Designing a minibinder against an ArsR/SmtB family metalloregulator

The target is a bacterial metalloregulator, a transcription factor of the ArsR/SmtB family.

Target sequence: MTPDIFKLHASFCGIFSSDIRLHIMWLLAEEEKTVTELANALNITVANVSQHLSIMRSLGAVSSRREGRVIYYHIANQKFYQGAQLIREGLLEEMEKRLNAVHLEQKITEDETEVEHEQKEILAD

Starting binder sequence: DEEFLKELEIILDNYGIDKDDFIKFLKDGTKETAEWYVEQFKKNPEFWAEELKDLIESYLEEQ

The two are predicted to dock like this:
């Protein structure tokens, strides 16, 4: 056990810095796929998908197997997908909290304005 | 870029990778993507010679 575990973990998380690689992870969570199937699903070139898969494979996030002359890719460990899902869930929950806080502030301001308007009417009378 | 392709051809020929097949594999791709593969190949040619052959074969099989 070394202080390099954070370095290793940070290096691996570089996979999550690309929307294409995240999309690949979601697609491979359904079933293993070939490069052509991924390229079609993502609407990008085969060479570009293969580039991303090579990066993911070098970091241990995906593995491949050969069936005949065709290569199929799969997620090396389901925990990588499950972790990405938890991160996405956390992100969406925080975004929702911020939107709800803005909405609540607007409602409080509207209620305070109505009270001030009613107070002015009473005092004027 | 013709100068880039000529350099690439020399490298591919030295390791027995068919240039026309590699160009098909790169079709409609960016120069940056092509340069990435050349860079990987220069860093580890024995590994990438086999890796590229496998990738290209798999792609062509599905065409």
């Amino acid at each position: 056990m070394t202080p390099d575990i954070f370095k290793l973990h940070a290096s691996f998380c570089g996979i999550f810095s690309s929307d294409i690689r995240l999309h690949i992870m979601w697609l491979l969570a359904e079933e293993e796929k070939t490069v052509t199937e991924l390229a079609n699903a993502l609407n990008i070139t085969v060479a570009n998908v293969s580039q991303h898969l090579s990066i993911m494979r070098s970091l241990g996030a995906v593995s491949s197997r050969r069936e005949g002359r065709v290569i199929y890719y799969h997620i090396a460990n389901q925990k990588f997908y499950q972790g990405a899902q938890l991160i996405r869930e956390g992100l969406l929950e925080e975004m929702e909290k911020r939107l709800n806080a803005v909405h609540l502030e607007q409602k409080i301001t509207e209620d305070e304005t109505e009270v001030e308007h009613e107070q002015k009417e009473i005092l004027a009378d | 870029d013709e100068e880039f392709l000529k350099e690439l051809e020399i490298i591919l020929d030295n390791y027995g990778i068919d240039k026309d097949d590699f160009i098909k594999f790169l079709k409609d791709g960016t120069k940056e993507t092509a340069e990435w593969y050349v860079e990987q190949f220069k860093k580890n040619p024995e590994f990438w010679a086999e890796e590229l052959k496998d990738l290209i074969e798999s792609y062509l099989e599905e065409q």

Every structure and every binding outcome described here is computed, not measured in a laboratory.

Round 1: what happens when two neighbors in binder helix 4 change together, p.Glu57Asp and p.Ser58Asp?

Prediction: binding is much weaker, so the working design stays as it is. In that design, binder Glu57 forms salt bridges with target Arg66 and Arg69, while binder Ser58 packs against target Val70 and Ile71 and hydrogen-bonds to the backbone of Ile71. The model finds no reliable placement for the variant, so its contacts can't be read. One likely problem is the new charge at 58, beside two greasy side chains.

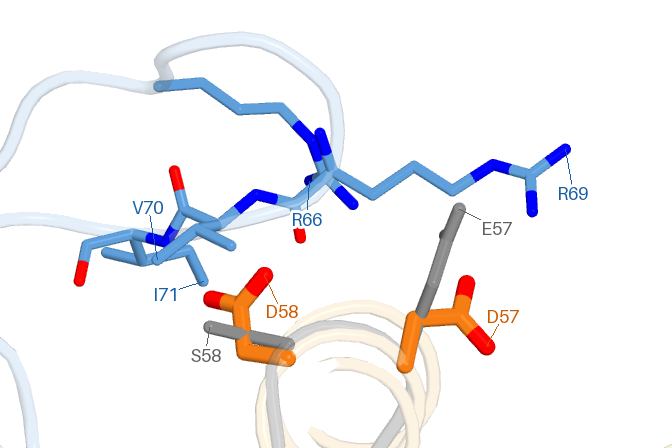
p.Ser58Asp and p.Glu57Asp laid onto the earlier design's pose, with the old side chains gray, the new ones orange and target residues Arg66, Arg69, Val70 and Ile71 blue. Throughout, dashed lines are the polar contacts of just the one model drawn; the discussion ignores those that don't recur across predictions.

Round 2: what if p.Ser58Asp is paired instead with p.Thr33Asp, in binder helix 3?

Prediction: the variant scores far below the working design, which is kept. Binder Thr33 had packed on target Ala47 and hydrogen-bonded to target Gln51. Again no trustworthy bound arrangement emerges to show what replaces these contacts. Charge beside Val70 and Ile71 may be the trouble once more, but the pair doesn't separate the two changes.

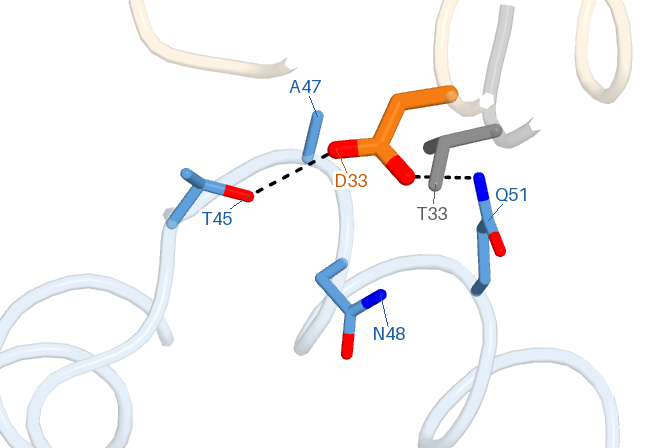
p.Thr33Asp, with target residues Thr45, Ala47, Asn48 and Gln51.

Round 3: does a longer acid fare differently at 58, in p.Ser58Glu, alongside p.Tyr37Phe in binder helix 3?

Prediction: this pair is far inferior by the score, and the working design is unchanged. Binder Tyr37 had packed on target Ala47 and Gln51 and hydrogen-bonded to the backbone of both. Phenylalanine lacks the hydroxyl, but glutamate also brings charge to the greasy patch at 58. The latter may matter more; with no dependable pose, the contacts can't settle it.

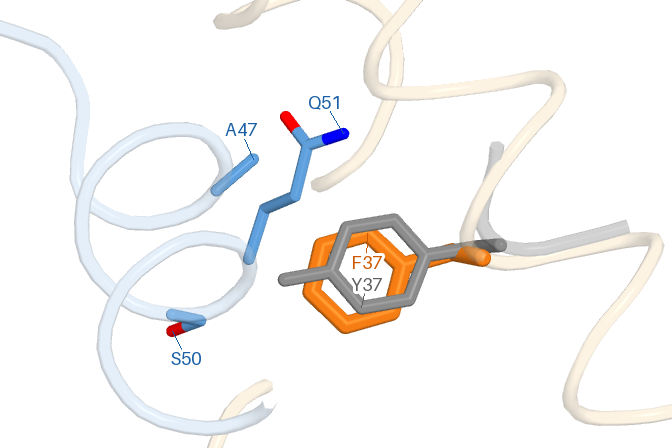
p.Tyr37Phe, with target residues Ala47, Ser50 and Gln51.

Round 4: what do p.Leu26Glu, in binder helix 2, and p.Gln63Met, in the tail, do together?

Prediction: binding is much weaker, and neither change is carried forward. Both original side chains make only light contact, Leu26 with target Ala47 and Gln63 with target Thr36. The modelled complex is too uncertain to show new contacts. A charged side chain near nonpolar Ala47 is a plausible cause.

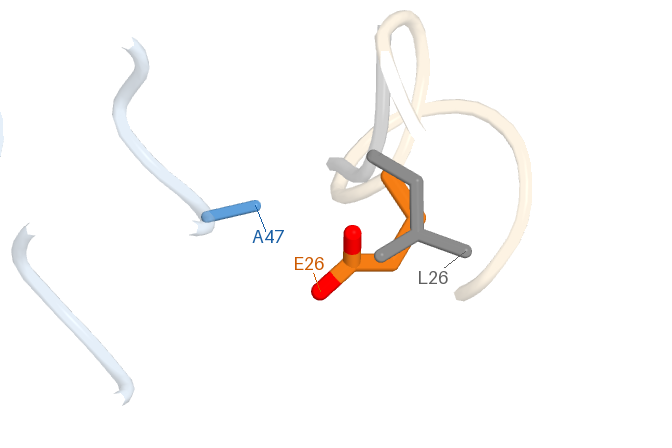
p.Leu26Glu, with target residue Ala47.

Round 5: can binder helix 4 take an aromatic at 51 and an acid at 59, through p.Glu51Phe and p.Tyr59Asp?

Prediction: the pair scores far below the working design, which remains in place. Binder Glu51 had formed a salt bridge with target Arg57, and binder Tyr59 had packed on target Val46. The variant has no pose worth interpreting. Phenylalanine can't supply the negative charge that pairs with Arg57, which may explain part of the loss; the share due to position 59 is unknown.

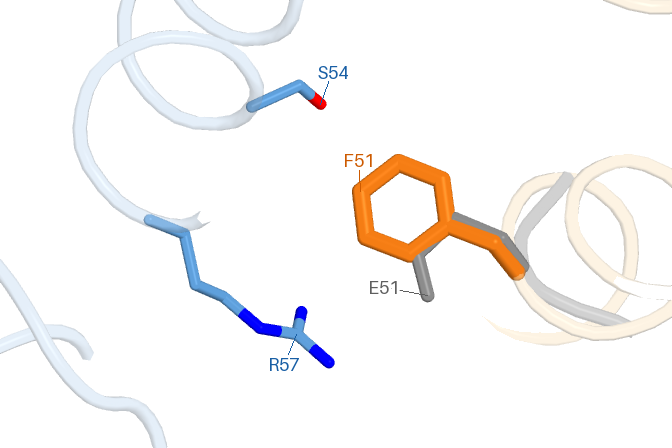
p.Glu51Phe laid onto the earlier design's pose, with target residues Ser54 and Arg57.

Round 6: what follows from four changes at once: p.Leu26Met in helix 2, p.Thr33Asp in helix 3, and p.Trp48Met and p.Glu57Asp in helix 4?

Prediction: binding is stronger, and all four changes enter the working design. Binder Met26 now packs on target Ala47, and Asp33 keeps its predecessor's packing on Ala47 and hydrogen bond to Gln51. Met48 has no steady contact, and Asp57 only grazes Arg69. Elsewhere, binder Phe47 gains packing on target Ser58, and Glu51 packs on and hydrogen-bonds to Ser54, while Tyr37 loses some contacts. Methionine's greasy side chain plausibly suits Ala47, but the gain can't be assigned to any single change.

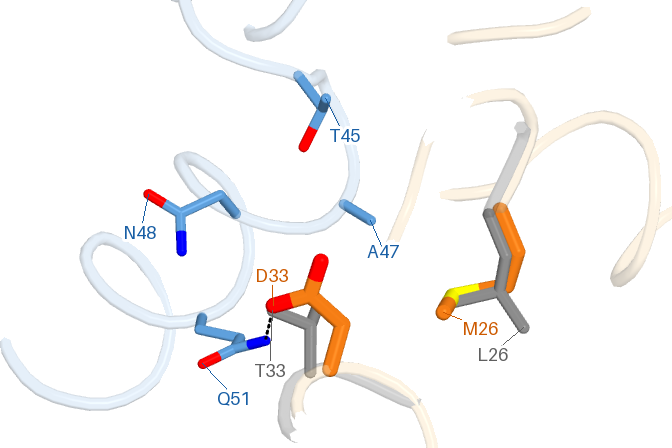
p.Thr33Asp and p.Leu26Met, with target residues Thr45, Ala47, Asn48 and Gln51.

Round 7: in helix 4 of the binder, how does p.Leu55Gln fare beside p.Ser58Asp?

Prediction: the variant is inferior by the score, and the working design holds. Binder Leu55 had packed on target Val35 and Ser50. Gln55 gives up Val35 but hydrogen-bonds to the backbone of Ser50 and to Ser54. Asp58 keeps its hydrogen bond to the Ile71 backbone yet loses its packing on Val70. The likelier burden is the charge at 58, set against a greasy neighborhood.

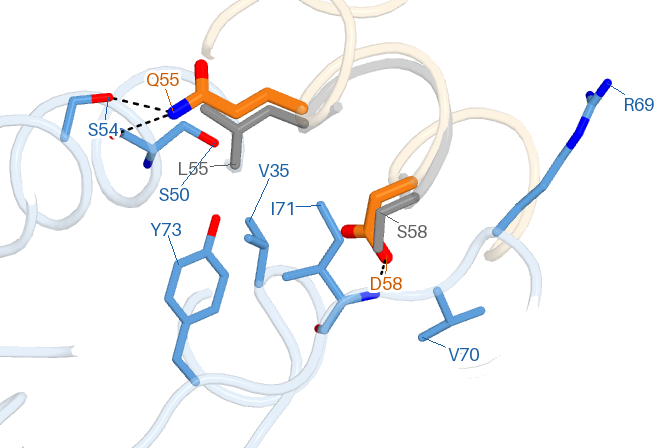
p.Leu55Gln and p.Ser58Asp, with target residues Val35, Ser50, Ser54, Arg69, Val70, Ile71 and Tyr73.

Round 8: what if 58 loses its side chain altogether, in p.Ser58Gly, while 51 keeps its charge on a shorter arm, in p.Glu51Asp?

Prediction: binding is about level with the working design, and neither change is adopted. Asp51 retains the salt bridge with target Arg57 and the contacts with Ser54. Gly58 only brushes Ile71, giving up the serine's hydrogen bond and packing. That this costs so little suggests the serine's contacts are less critical than keeping charge away from the site.

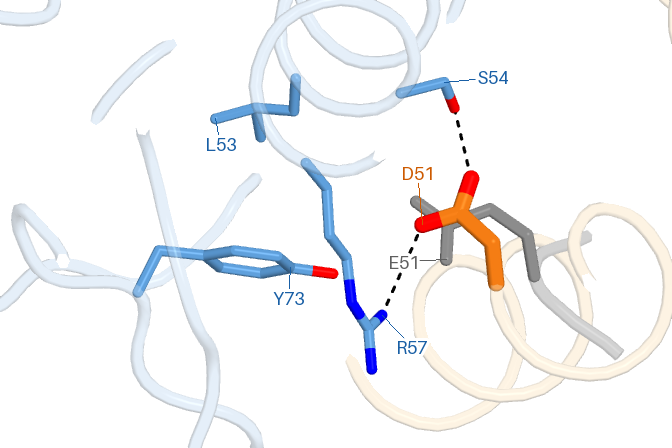
p.Glu51Asp, with target residues Leu53, Ser54, Arg57 and Tyr73.

Round 9: what does a broader set do: p.Tyr37Val in helix 3, with p.Phe47Gln, p.Glu51Asp and p.Asp57Asn in helix 4?

Prediction: the score barely moves, and the working design carries on without these changes. Val37, Gln47 and Asp51 all lack steady target contact, and Asn57 only grazes Arg69, as Asp57 did. In partial exchange, binder Trp36 packs on target Ser54 and Asp54 packs on Arg66. The contacts don't explain why so many losses leave the score level.

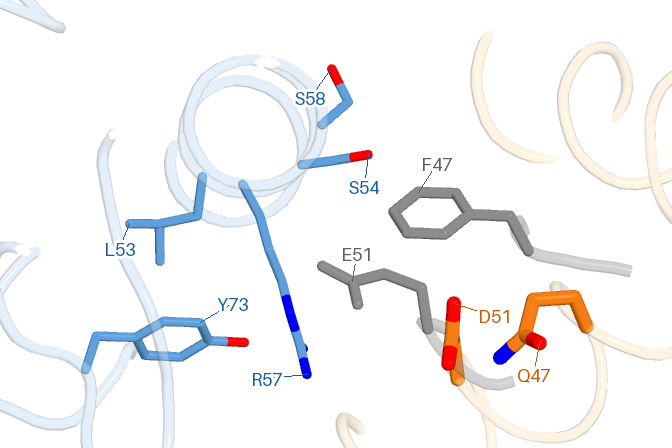
p.Glu51Asp and p.Phe47Gln, with target residues Leu53, Ser54, Arg57, Ser58 and Tyr73.

Round 10: how does p.Leu55Gln do when its partner is p.Glu61Ala, also in helix 4?

Prediction: the pair scores above the working design, and both changes are carried forward. Gln55 again swaps packing on target Val35 for hydrogen bonds to Ser54 and the Ser50 backbone. Ala61 still packs on Arg69 but no longer on Val70, and binder Asp57 now forms a salt bridge with Arg66. A polar side chain plausibly suits the two serines, though the pair shares the credit.

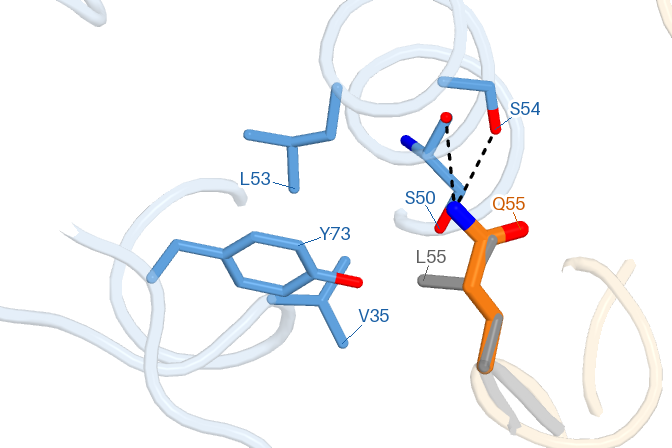
p.Leu55Gln, with target residues Val35, Ser50, Leu53, Ser54 and Tyr73.

Round 11: is a small polar residue enough at 51, in p.Glu51Ser, with p.Gln63His at the tail?

Prediction: binding is far weaker, and the working design is untouched. Binder Glu51 had a salt bridge with target Arg57 and a hydrogen bond to Ser54; Ser51 merely grazes Ser54. His63 does gain packing on Thr36. Serine has no charge to offer Arg57, a probable reason for the drop.

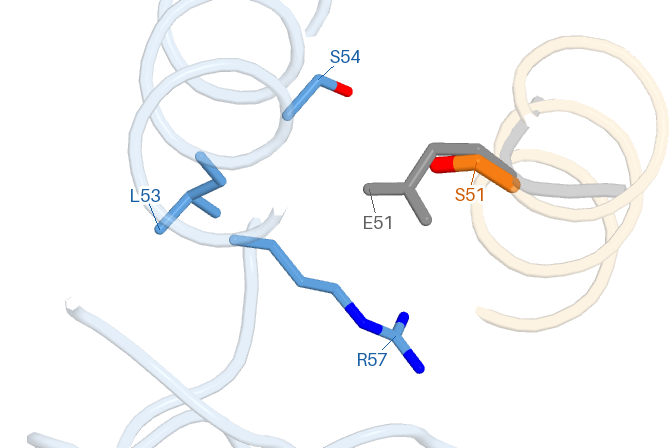
p.Glu51Ser, with target residues Leu53, Ser54 and Arg57.

Round 12: what becomes of p.Met26Glu in helix 2 combined with p.Leu52Phe, p.Asp57Glu and p.Ser58Asp in helix 4?

Prediction: the variant is far inferior by the score, and all four changes are dropped. Before them, binder Met26 packs on target Ala47, Leu52 has no steady contact, Asp57 bridges to Arg66 and Arg69, and Ser58 sits against Val70 and Ile71. The new complex can't be placed with confidence. Acids at 26 and 58 put charge beside nonpolar residues, a likely but unproven cause.

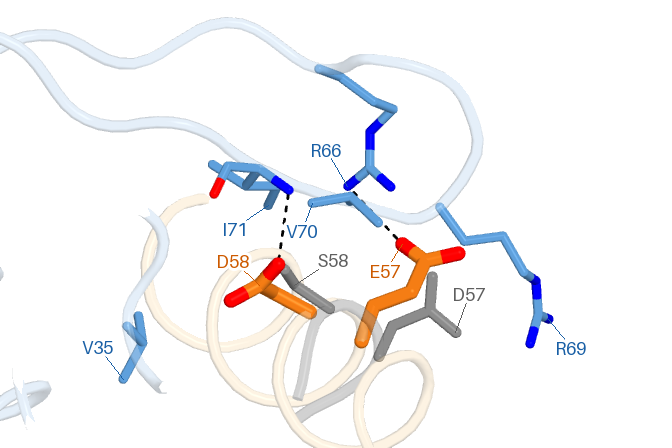
p.Ser58Asp and p.Asp57Glu, with target residues Val35, Arg66, Arg69, Val70 and Ile71.

Round 13: what do p.Asp28Gly and p.Gly29Ala do in the loop between binder helices 2 and 3?

Prediction: binding is stronger, and both changes join the working design. Yet little shifts at the interface: residue 28 still lightly touches target Thr45, and Ala29 touches Thr45 and now Ala47 as well. These faint contacts don't account for the gain, and the two changes aren't separated.

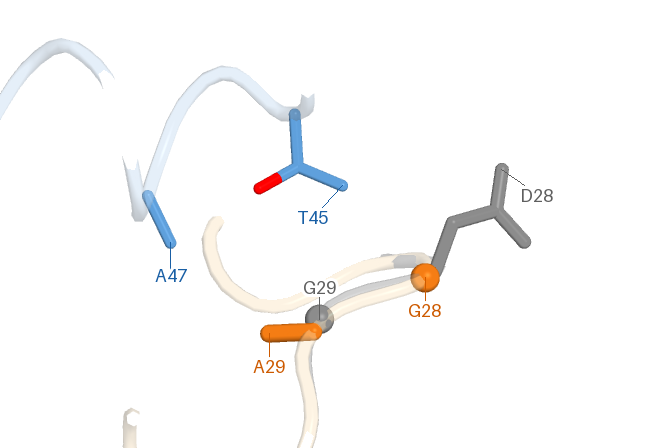
p.Gly29Ala and p.Asp28Gly, with target residues Thr45 and Ala47.

Round 14: can two side chains be trimmed, with p.Phe25Leu in helix 2 and p.Glu62Asp in helix 4?

Prediction: the trimmed variant scores far below the working design, which stays. Binder Phe25 packs on target Val46, Ala47 and Ser50; Leu25 reaches only Val46. Asp62 keeps the hydrogen bonds to Thr34 and Thr36 but loses packing on Thr34 and Val70. Smaller side chains probably cover less of the surface, though the contacts can't divide the loss between them.

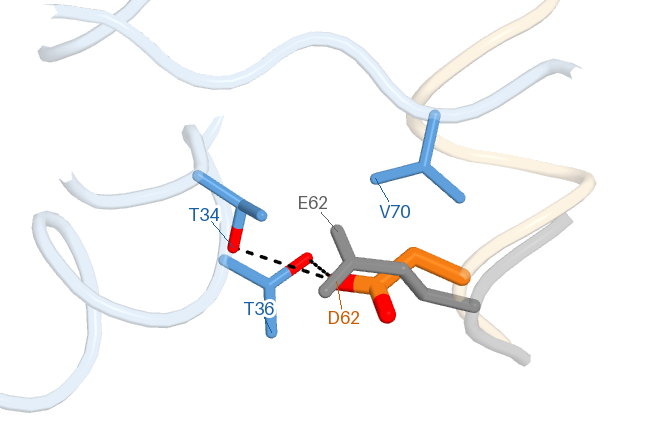
p.Glu62Asp, with target residues Thr34, Thr36 and Val70.

Round 15: what if helix 4 regains a leucine at 55, in p.Gln55Leu, and a longer acid at 57, in p.Asp57Glu?

Prediction: binding is weaker, and the working design keeps its glutamine and aspartate. Leu55 packs on target Val35, Ser50 and Tyr73 but loses the hydrogen bonds to Ser54 and the Ser50 backbone. Glu57 preserves both salt bridges, with Arg66 and Arg69. That makes the lost polar contacts at 55 the likelier cause, without proving it.

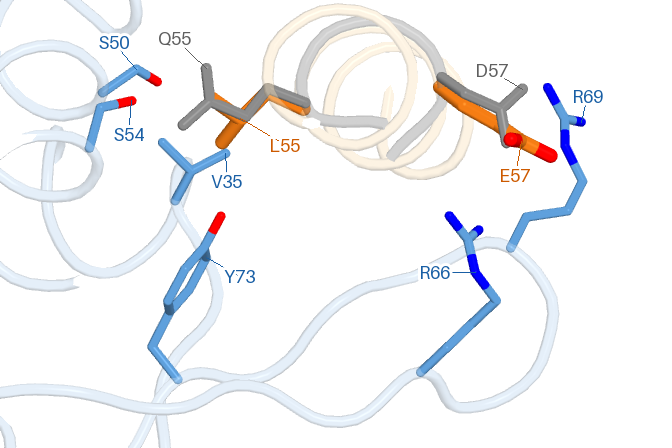
p.Gln55Leu and p.Asp57Glu, with target residues Val35, Ser50, Ser54, Arg66, Arg69 and Tyr73.

Round 16: how do p.Phe25Ile in helix 2 and p.Gln55Met in helix 4 combine?

Prediction: the pair is far inferior by the score and isn't carried forward. Ile25 packs on target Val46 alone, though its backbone hydrogen-bonds with that of Ala47. Met55 packs on Val35 and Ser50 without glutamine's hydrogen bonds, and binder Glu51 loses its contacts with Ser54. Losing the broad aromatic ring at 25 may contribute, as may losing polarity at 55.

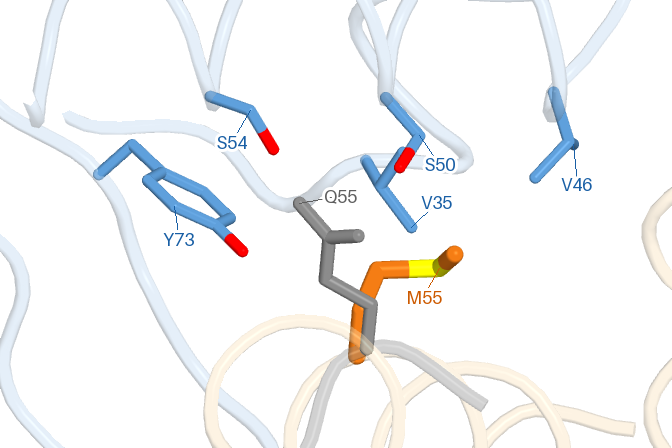
p.Gln55Met, with target residues Val35, Val46, Ser50, Ser54 and Tyr73.

Round 17: what is the effect of p.Lys27Glu in the loop after helix 2, with p.Asp57Ser, p.Tyr59Phe and p.Ala61Pro in helix 4?

Prediction: binding is much weaker, and the working design stands. Ser57 only grazes target Arg69, where Asp57 had bridged Arg66 and Arg69. Phe59 still packs on Val46, Glu27 touches Thr45 as lightly as Lys27 did, and Pro61 loses contact with Arg69. Removing the negative charge facing two arginines is a reasonable suspect, among four changes.

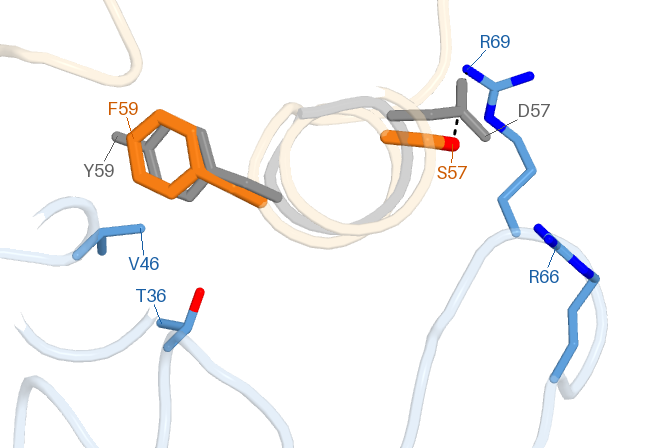
p.Tyr59Phe and p.Asp57Ser, with target residues Thr36, Val46, Arg66 and Arg69.

The best design overall is therefore the one reached in round 13, with predicted binding far stronger than the starting design's.

Final binder sequence: DEEFLKELEIILDNYGIDKDDFIKFMKGATKEDAEWYVEQFKKNPEFMAEELKDQIDSYLAEQ

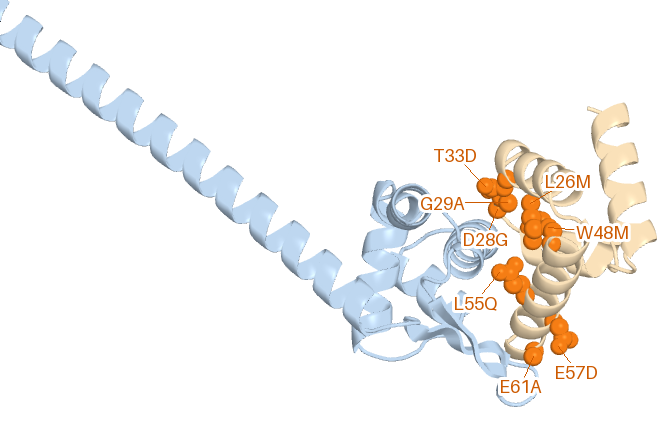
The whole final complex, with the target pale blue, the binder pale orange, and the side chains that differ from the start shown as orange spheres.

What does this target want from a binder? The predictions favor a greasy contact at one end and acids facing the arginines. Binder Phe25 covers target Val46, Ala47 and Ser50; leucine and isoleucine there each appear in much weaker variants, though never alone. Methionine suits 26, beside Ala47, whereas glutamate there accompanies a large loss both times. An aromatic at 59 keeps contact with Val46.

Acids are favored at 51, facing Arg57, and at 57, facing Arg66 and Arg69. Phenylalanine or serine at 51, and serine at 57, all come with large losses. Round 9 tempers this lesson, since its score holds level without steady contact at either position. Glu62 offers both hydrogen bonds and packing near Thr34, Thr36 and Val70. Glutamine looks best at 55, near Ser50 and Ser54, although it loses when paired with Asp58.

The clearest thing to avoid is an acid at 58, beside Val70 and Ile71: every variant carrying one scores lower, always with other changes present. Small, uncharged residues are the safer choice there. The loop changes at 28 and 29 are worth keeping, but the contacts don't say why they help.